# Nanobody variants against deoxyribose-phosphate aldolase

The target is deoxyribose-phosphate aldolase from the Terrabacteria group.

Target sequence: MIDLKTMSVERFAKVFDMAILAPETQEEAIREGCRQAREYNIAAFYTTPCWTSVVAEALEGSDVKVGAAISFPYGTLTSEMKMAEIDDALKNGATAIDMVINIGALKDGNIDLVKKEIQGQVEKCHNRNALCKTILEIGTLTDKEIAVATRTACECGVDYVKTGTGANILPNEHQLQIMRDYMSDGAKMKFSGIPRQFQLAACLRMIELGVELIGTRSAIQLIDQYKKYLAEKNKE

Starting nanobody, numbered sequentially rather than by an antibody scheme: EVQLVESGGGLVQPGRSLTLSCAASGFPVSTEITGWYRQAPGKQRELVAAIFFESKLYADSVKGRFTISRDNAKNSIYLQMNSLRPEDTALYYCAALSFRVLKLYWGQGTQVTVSS

The predicted pose of the binder on its target:
């Protein structure tokens, strides 16, 4: 749990998984994003699998994680293809894996399928010392479905339970609180879908609620804003 | 039902002060992210100031001149605008972001005009 009263700029930078996931993204944008991620020393830089090896090369020698988004944003690849996509990303140098669950299967009560996919993700990630982060897309779920999915992911041994993709129905605080209530001690929370308005305040609110990582394309701007905010607060 | 009602706008000379008020209903201002946006003619709405918990944020263009505050007993937020400039002329909106329902609420706006 992050202490907002003592959080340094460097600690705040480690809250961010910066992402460039737009389908029209060009290699130059990936390399510039990695340069910024290294400069600010953020937690991770995320992209789509076709760029994973470029990110791994650009971040070599830093402690910034190489993030890959799997079955993103829908979670609708077959289980076999999700596992293959994870294997490919890890082979290409990924050190953190975010996988979207089969949302429809969860809603149908097919928990065995959901659990098996998460177990596969955990096994593959941990065999390579990579972080395992499982995306529940809680904005699409009922309270009971959030509780079941959170418990299932935690029982499988994920490192992070992630609220959503940012690409679909955005989560709200009630949904986040249900997820928090069903977290186990062995896992941490990651949030995506910070609204465009009041972005810094929203990030600080999420951290107060127990979020440890925030996925956003605006990480650099938010870190710069926090630096200014902290400088003004310290003058008081 | 959430409502935000702004007041306190008007015509003022450069260098003078105004206080904007926003009365909120349907949620407590103490628990949500609230603040002020402004929109000059032909421009996009831009953040002016936000308040949440014990923290305040300001746009660079208003730092040192504007102060946001909150009165929890009156369920209201305020914007003290000092040293007003012609470029502060805009329609000022009270805004609240409710994470409970992931919804952004806007008031109707109050006009501030700074001119000789």
């Amino acid at each position: 749990m992050i202490d907002l009263k003592t959080m340094s700029v460097e600690r705040f930078a480690k809250v961010f998984d910066m992402a460039i996931l737009a389908p029209e993204t060009q290699e130059e944008a990936i390399r510039e994003g990695c340069r910024q991620a290294r400069e600010y020393n953020i937690a991770a830089f995320y992209t789509t699998p076709c760029w994973t090896s470029v990110v791994a090369e650009a971040l070599e020698g830093s402690d910034v994680k190489v993030g890959a988004a799997i079955s993103f944003p829908y979670g609708t690849l077959t289980s076999e293809m999700k596992m293959a996509e994870i294997d490919d990303a890890l082979k290409n140098g990924a050190t953190a894996i975010d996988m979207v669950i089969n949302i429809g299967a969860l809603k149908d009560g097919n928990i065995d399928l959901v659990k098996k996919e998460i177990q596969g993700q955990v096994e593959k990630c941990h065999n390579r010392n990579a972080l395992c982060k499982t995306i529940l897309e809680i904005g699409t779920l009922t309270d009971k479905e959030i509780a079941v999915a959170t418990r299932t992911a935690c029982e499988c041994g994920v490192d992070y339970v992630k609220t959503g993709t940012g690409a679909n129905i955005l989560p709200n605080e009630h949904q986040l609180q249900i997820m928090r209530d069903y977290m186990s001690d062995g896992a941490k929370m990651k949030f995506s879908g910070i609204p465009r308005q009041f972005q810094l305040a929203a990030c600080l609110r999420m951290i107060e609620l127990g979020v440890e990582l925030i996925g956003t394309r605006s990480a650099i701007q938010l870190i710069d804003q926090y630096k200014k905010y902290l400088a003004e607060k310290n003058k008081e | 039902e959430v409502q935000l009602v702004e007041s306190g706008g008007g015509l003022v000379q450069p260098g003078r002060s105004l206080t904007l008020s926003c009365a909120a209903s349907g949620f407590p201002v103490s628990t949500e992210i609230t603040g002020w946006y402004r929109q000059a003619p032909g421009k996009q709405r831009e953040l002016v100031a936000a308040i949440f918990f014990e923290s305040k944020l300001y746009a660079d263009s208003v730092k040192g001149r504007f102060t946001i505050s909150r009165d929890n007993a009156k369920n209201s937020i305020y914007l003290q605008m000092n040293s007003l400039r012609p470029e502060d002329t805009a329609l000022y909106y009270c805004a609240a972001l409710s994470f409970r329902v992931l919804k952004l609420y806007w008031g109707q706006g109050t006009q501030v005009t700074v001119s000789s």

All structures and outcomes here are computed by a structure prediction model, and none is measured.

## Round 1: F52Y

What happens when Phe52, in the binder's CDR2 loop, gains a hydroxyl group?

Prediction: F52Y ranks lower than the starting design, which remains the reference, meaning the best design so far. Phe52 rests against Ala201 and Leu204 on a target helix. The model cannot place the tyrosine variant reliably, so its contacts are unknown. A hydroxyl may be costly to bury against these nonpolar side chains.

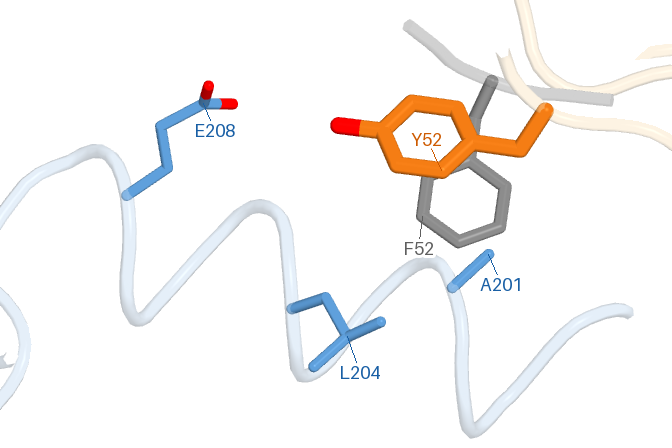
F52Y, with the old side chain in gray, the new one in orange, and target Ala201, Leu204 and Glu208 in blue. Here and below, any dashes link polar atoms that lie close in one sampled model; the text follows the consensus of the predictions, so the two can differ.

## Round 2: I33L

How does leucine compare with its isomer, Ile33, in the binder's CDR1?

Prediction: I33L is predicted to destabilize the complex and is set aside. Ile33 fits against target Phe198, Ala201 and Ala202, where a loop meets a helix. The leucine variant has no dependable binding pose. Since the two residues are alike in size and hydrophobicity, the position of the branch probably matters.

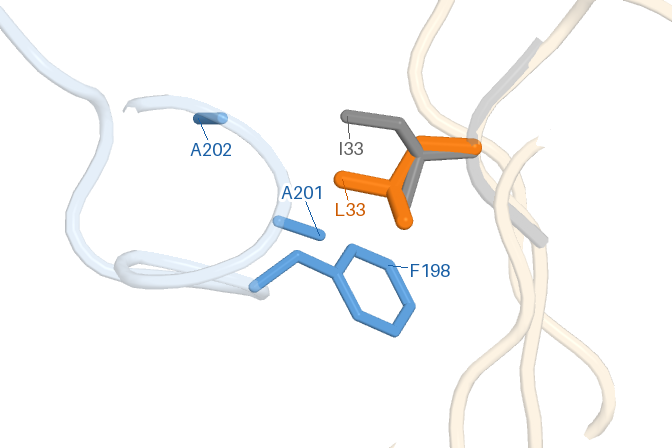
I33L, overlaid on the reference pose, with target Phe198, Ala201 and Ala202.

## Round 3: R100N

What follows when the binder's Arg100, in CDR3, becomes a shorter, neutral asparagine?

Prediction: With R100N the nanobody is less likely to bind, by the model, so arginine stays. Arg100 only grazes target Asn172, Glu173 and His174, and the variant's placement is uncertain. Losing a positive charge near Glu173 could contribute, but such light contacts do not explain the result.

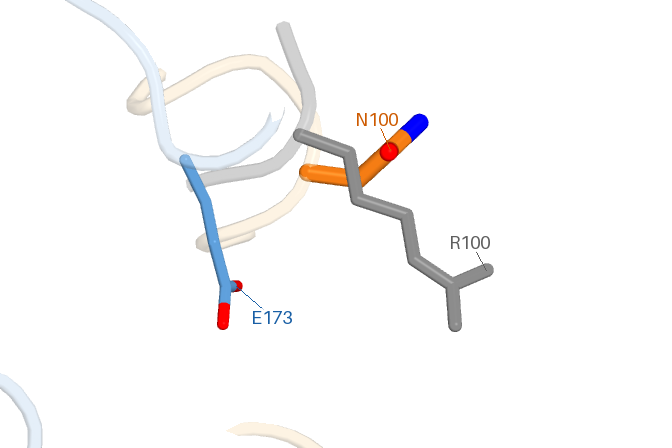
R100N beside target Glu173.

## Round 4: L102F

What does an aromatic ring do in place of the binder's Leu102, in CDR3?

Prediction: L102F comes out about level with the reference and is not adopted. Leucine contacts target Pro171, Asn172 and Pro195. Phenylalanine keeps Pro195 but trades the others for Phe191, on a target strand. The packing gained may roughly offset the packing lost.

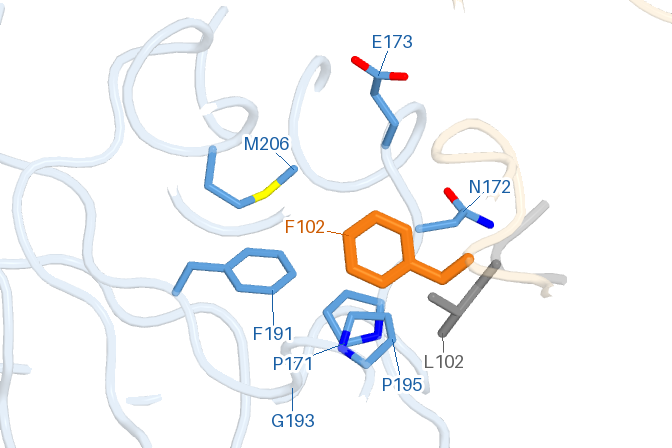
L102F among target residues including Pro171, Asn172, Phe191 and Pro195.

## Round 5: L97T

How does the binder respond to a small, polar threonine at position 97 of CDR3?

Prediction: L97T comes out behind in the prediction, and leucine is retained. Leu97 lies against the rings of target Pro195 and Phe198, whereas the variant yields no trustworthy arrangement of the complex. Threonine probably covers this nonpolar loop surface less well and brings a hydroxyl that needs a partner.

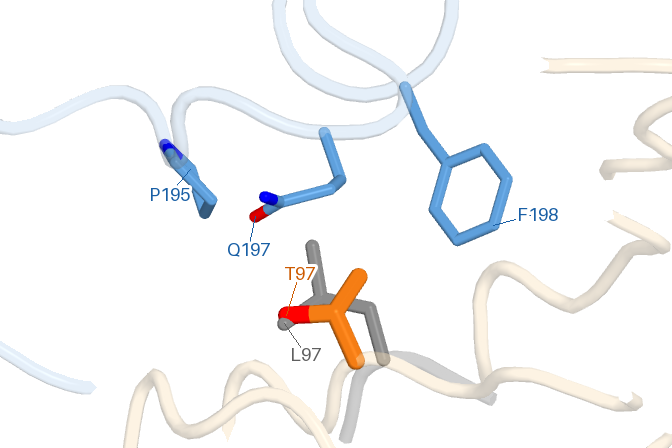
L97T with target Pro195, Gln197 and Phe198.

## Round 6: F52L

What if binder position 52 stays hydrophobic but is no longer aromatic?

Prediction: F52L is inferior by the score, leaving the reference unchanged. The model does not settle on a pose, so whether leucine reaches target Ala201 and Leu204 as phenylalanine does is unclear. Taken with F52Y, this suggests that the helix surface prefers a broad, wholly nonpolar ring.

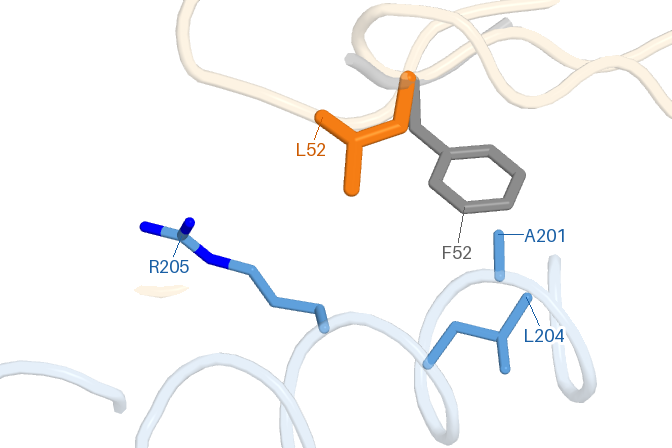
F52L, superimposed on the reference pose, with target Ala201, Leu204 and Arg205.

## Round 7: I33N

What is the effect of a polar amide at binder position 33?

Prediction: The I33N variant ranks lower and is dropped. It replaces the hydrocarbon that meets target Phe198, Ala201 and Ala202, and no reliable pose emerges. None of those target side chains can form a conventional hydrogen bond, so asparagine would probably shed water for little return. Alongside I33L, this points to a need for both hydrophobicity and a particular shape.

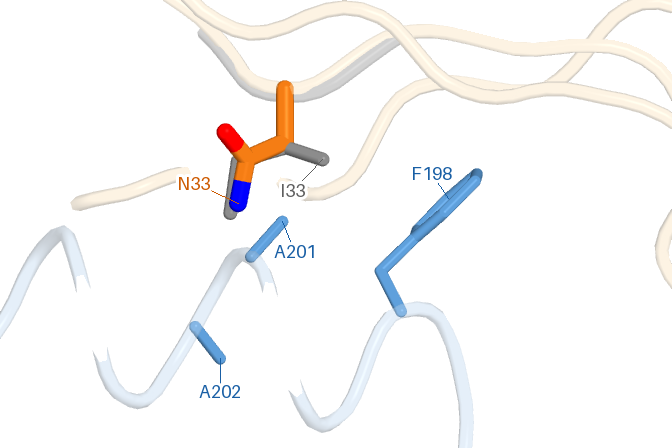
I33N, laid over the reference pose, with target Phe198, Ala201 and Ala202.

## Round 8: S55I

What happens when isoleucine replaces Ser55 in the binder's CDR2?

Prediction: S55I is predicted to stabilize the complex by a large margin and becomes the reference. Serine touches target Tyr229 and forms a hydrogen bond with it. Isoleucine gives up that bond but packs against both Tyr229 and target Leu204, while binder Phe52 gains contact with target Arg205. Bridging these helical residues with hydrocarbon seems to be worth more than a hydrogen bond that water could also supply.

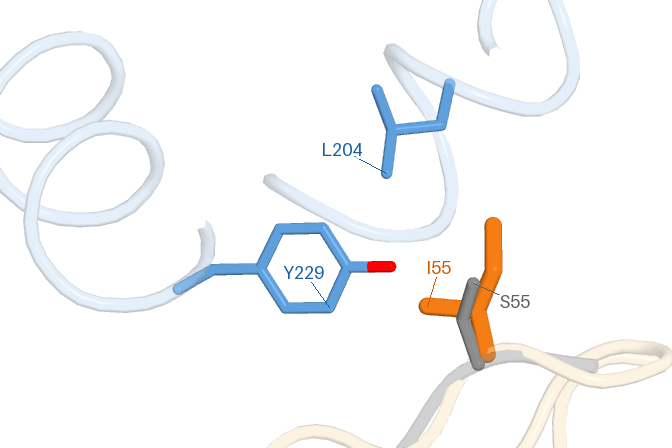
S55I with target Leu204 and Tyr229.

## Round 9: A95W

How does tryptophan fare in place of Ala95, at the base of the binder's CDR3?

Prediction: A95W falls far behind the new reference, so alanine stays. Its methyl group sits directly against target Phe198, and the model finds no convincing pose for the tryptophan variant. Binder Ile33, Tyr37, Leu47 and Leu97 also gather around Phe198, so a bulky indole probably takes space that the target's ring needs.

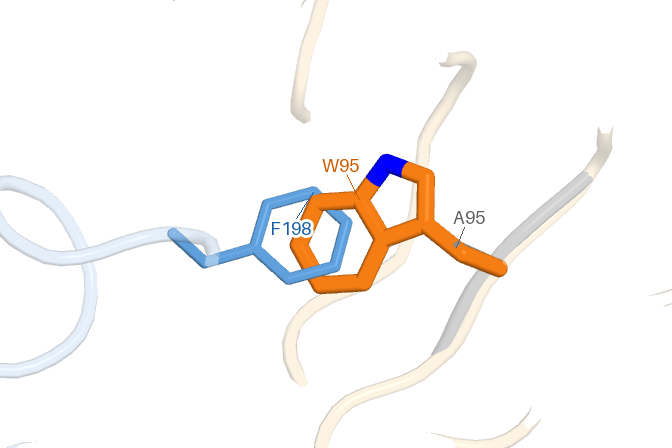
A95W, overlaid on the reference pose, beside target Phe198.

## Round 10: F53R

What does a positive charge do at position 53 of the binder's CDR2?

Prediction: F53R makes the nanobody more likely to bind, by the model, and joins S55I in the reference. Phenylalanine leans on target Arg205 and Glu208, both charged. Arginine forms a salt bridge with Glu208, although it also sits near the like charge of Arg205. The attraction apparently outweighs the repulsion.

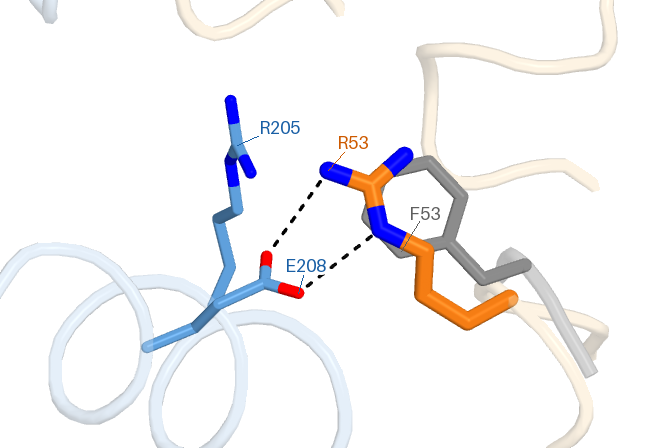
F53R with target Arg205 and Glu208.

## Round 11: I33L

How does leucine at position 33 behave now that the binder carries Ile55 and Arg53?

Prediction: I33L again ranks lower and is not kept. This time the contacts can be compared: leucine still meets target Phe198 and Ala201 but loses Ala202. Binder Arg53 gains packing against target Glu208, without rescuing the variant. The lost contact supports the idea that isoleucine's branch, close to the backbone, suits this spot.

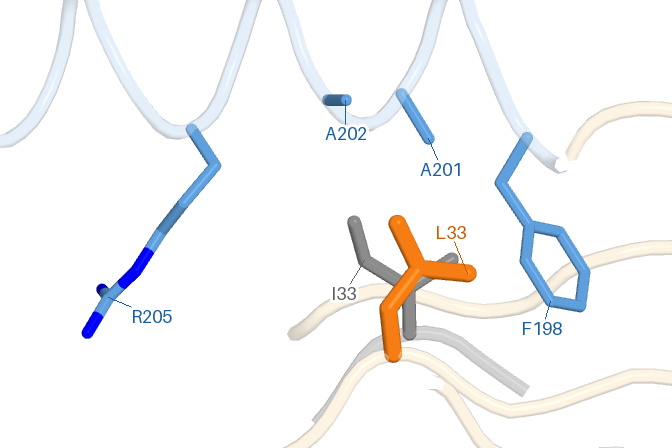
I33L with target Phe198, Ala201, Ala202 and Arg205.

## Round 12: L104T

What comes of exchanging Leu104, in the binder's CDR3, for threonine?

Prediction: L104T is superior by the score and is carried forward. Leucine touches target Gln197 and Phe198. Threonine lets go of Phe198, stays against Gln197 and adds a hydrogen bond to it. That polar partner may explain why the same substitution helps here but hurts at binder position 97, where leucine's partners are nonpolar.

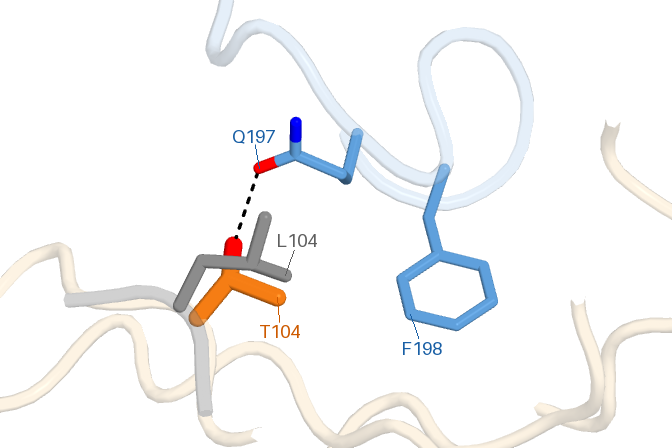
L104T beside target Gln197 and Phe198.

## Round 13: L102M

How does an unbranched methionine compare with leucine at binder position 102?

Prediction: L102M comes out ahead in the prediction and enters the reference. Leucine by now contacts the target loop at Leu170, Pro171 and Asn172, and methionine meets the same residues. Elsewhere, binder Phe99 loses contact with target Pro195. The contacts alone do not explain the gain, though a flexible side chain may follow the loop's contour more easily.

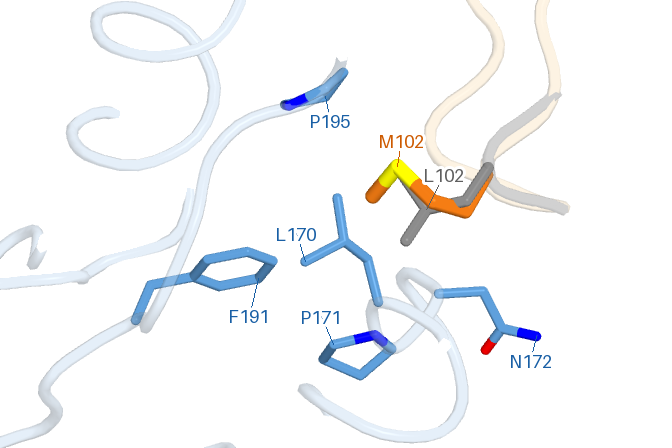
L102M with target Leu170, Pro171, Asn172, Phe191 and Pro195.

## Round 14: M102I

What happens when the binder's Met102 becomes isoleucine, which branches near the backbone?

Prediction: M102I is predicted to destabilize the complex, so methionine remains. Both side chains reach target Leu170, Pro171 and Asn172. Binder Phe99 regains target Pro195 but loses target Leu209. The stiffer isoleucine may fit the loop less comfortably, or the shift in Phe99's packing may be responsible.

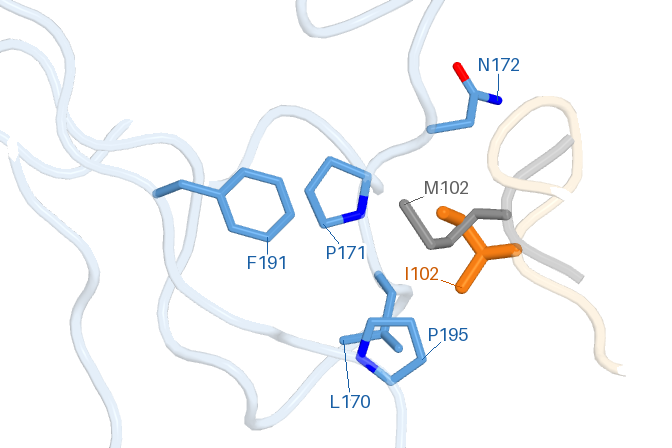
M102I with target Leu170, Pro171, Asn172, Phe191 and Pro195.

## Round 15: A96V

What is the effect of enlarging Ala96, in the binder's CDR3, to valine?

Prediction: A96V ranks about the same, and the reference keeps alanine. Either residue only brushes target Phe198, which may be why the extra bulk matters little. Binder Phe52 picks up a contact with target Glu208, with no evident benefit.

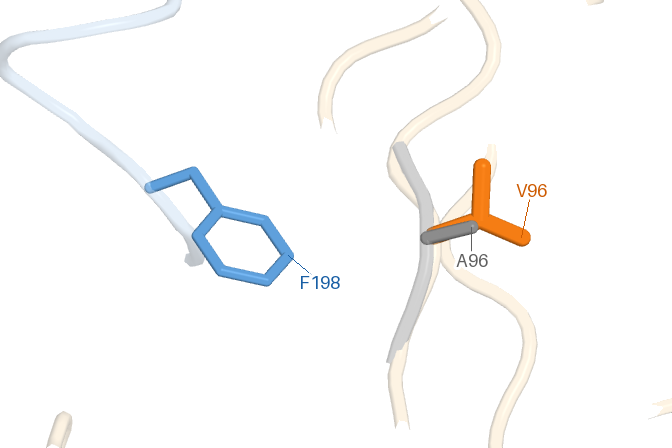
A96V near target Phe198.

## The highest-ranked design

The best design in the series carries F53R, S55I, L102M and T104 in place of Leu104 (L104T). By the model it is far more likely to bind than the start, and its interface is predicted with confidence.

Final sequence: EVQLVESGGGLVQPGRSLTLSCAASGFPVSTEITGWYRQAPGKQRELVAAIFREIKLYADSVKGRFTISRDNAKNSIYLQMNSLRPEDTALYYCAALSFRVMKTYWGQGTQVTVSS

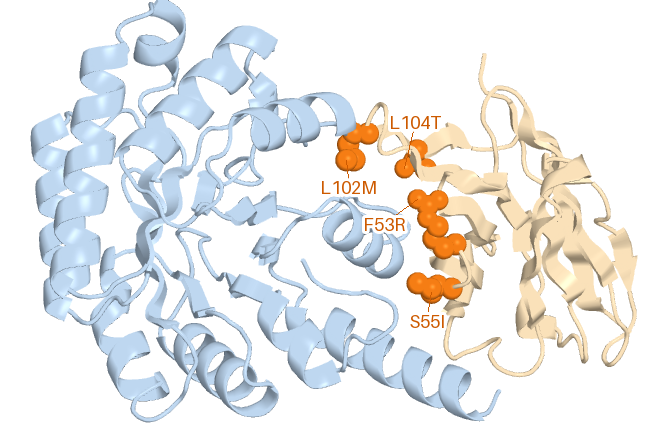
The whole final complex, with the target in pale blue, the binder in pale orange and the side chains that differ from the start as orange spheres.

## What this target wants from a binder

The predictions favor a close-fitting, largely nonpolar pocket for target Phe198, built from binder Ile33, Tyr37, Leu47, Ala50, Ala95 and Leu97. Among the residues compared, they prefer isoleucine at 33, a small side chain at 95 and a hydrophobic one at 97.

Along the target's helices, they favor a plain aromatic ring at binder position 52 and a hydrophobic residue at 55 that spans target Leu204 and Tyr229. Binder Leu57 and Phe99 extend this packing, and Phe99 also makes a backbone hydrogen bond with target Glu173, though neither position is varied here. At binder position 102, methionine ranks highest against the target loop from Leu170 to Asn172.

Polar changes are favored where they find a partner: binder Arg53 with target Glu208, and binder Thr104 with target Gln197. Binder Asp60 also forms a modelled salt bridge with target Lys228, whose contribution is untested.

In the binder, the predictions argue against tryptophan's bulk at 95, polar groups at 33, 52 or 97, and asparagine in place of Arg100. They also disfavor leucine at 33 or 52 and isoleucine in place of Met102, which suggests that a hydrophobic side chain must match this target's shape as well as its chemistry.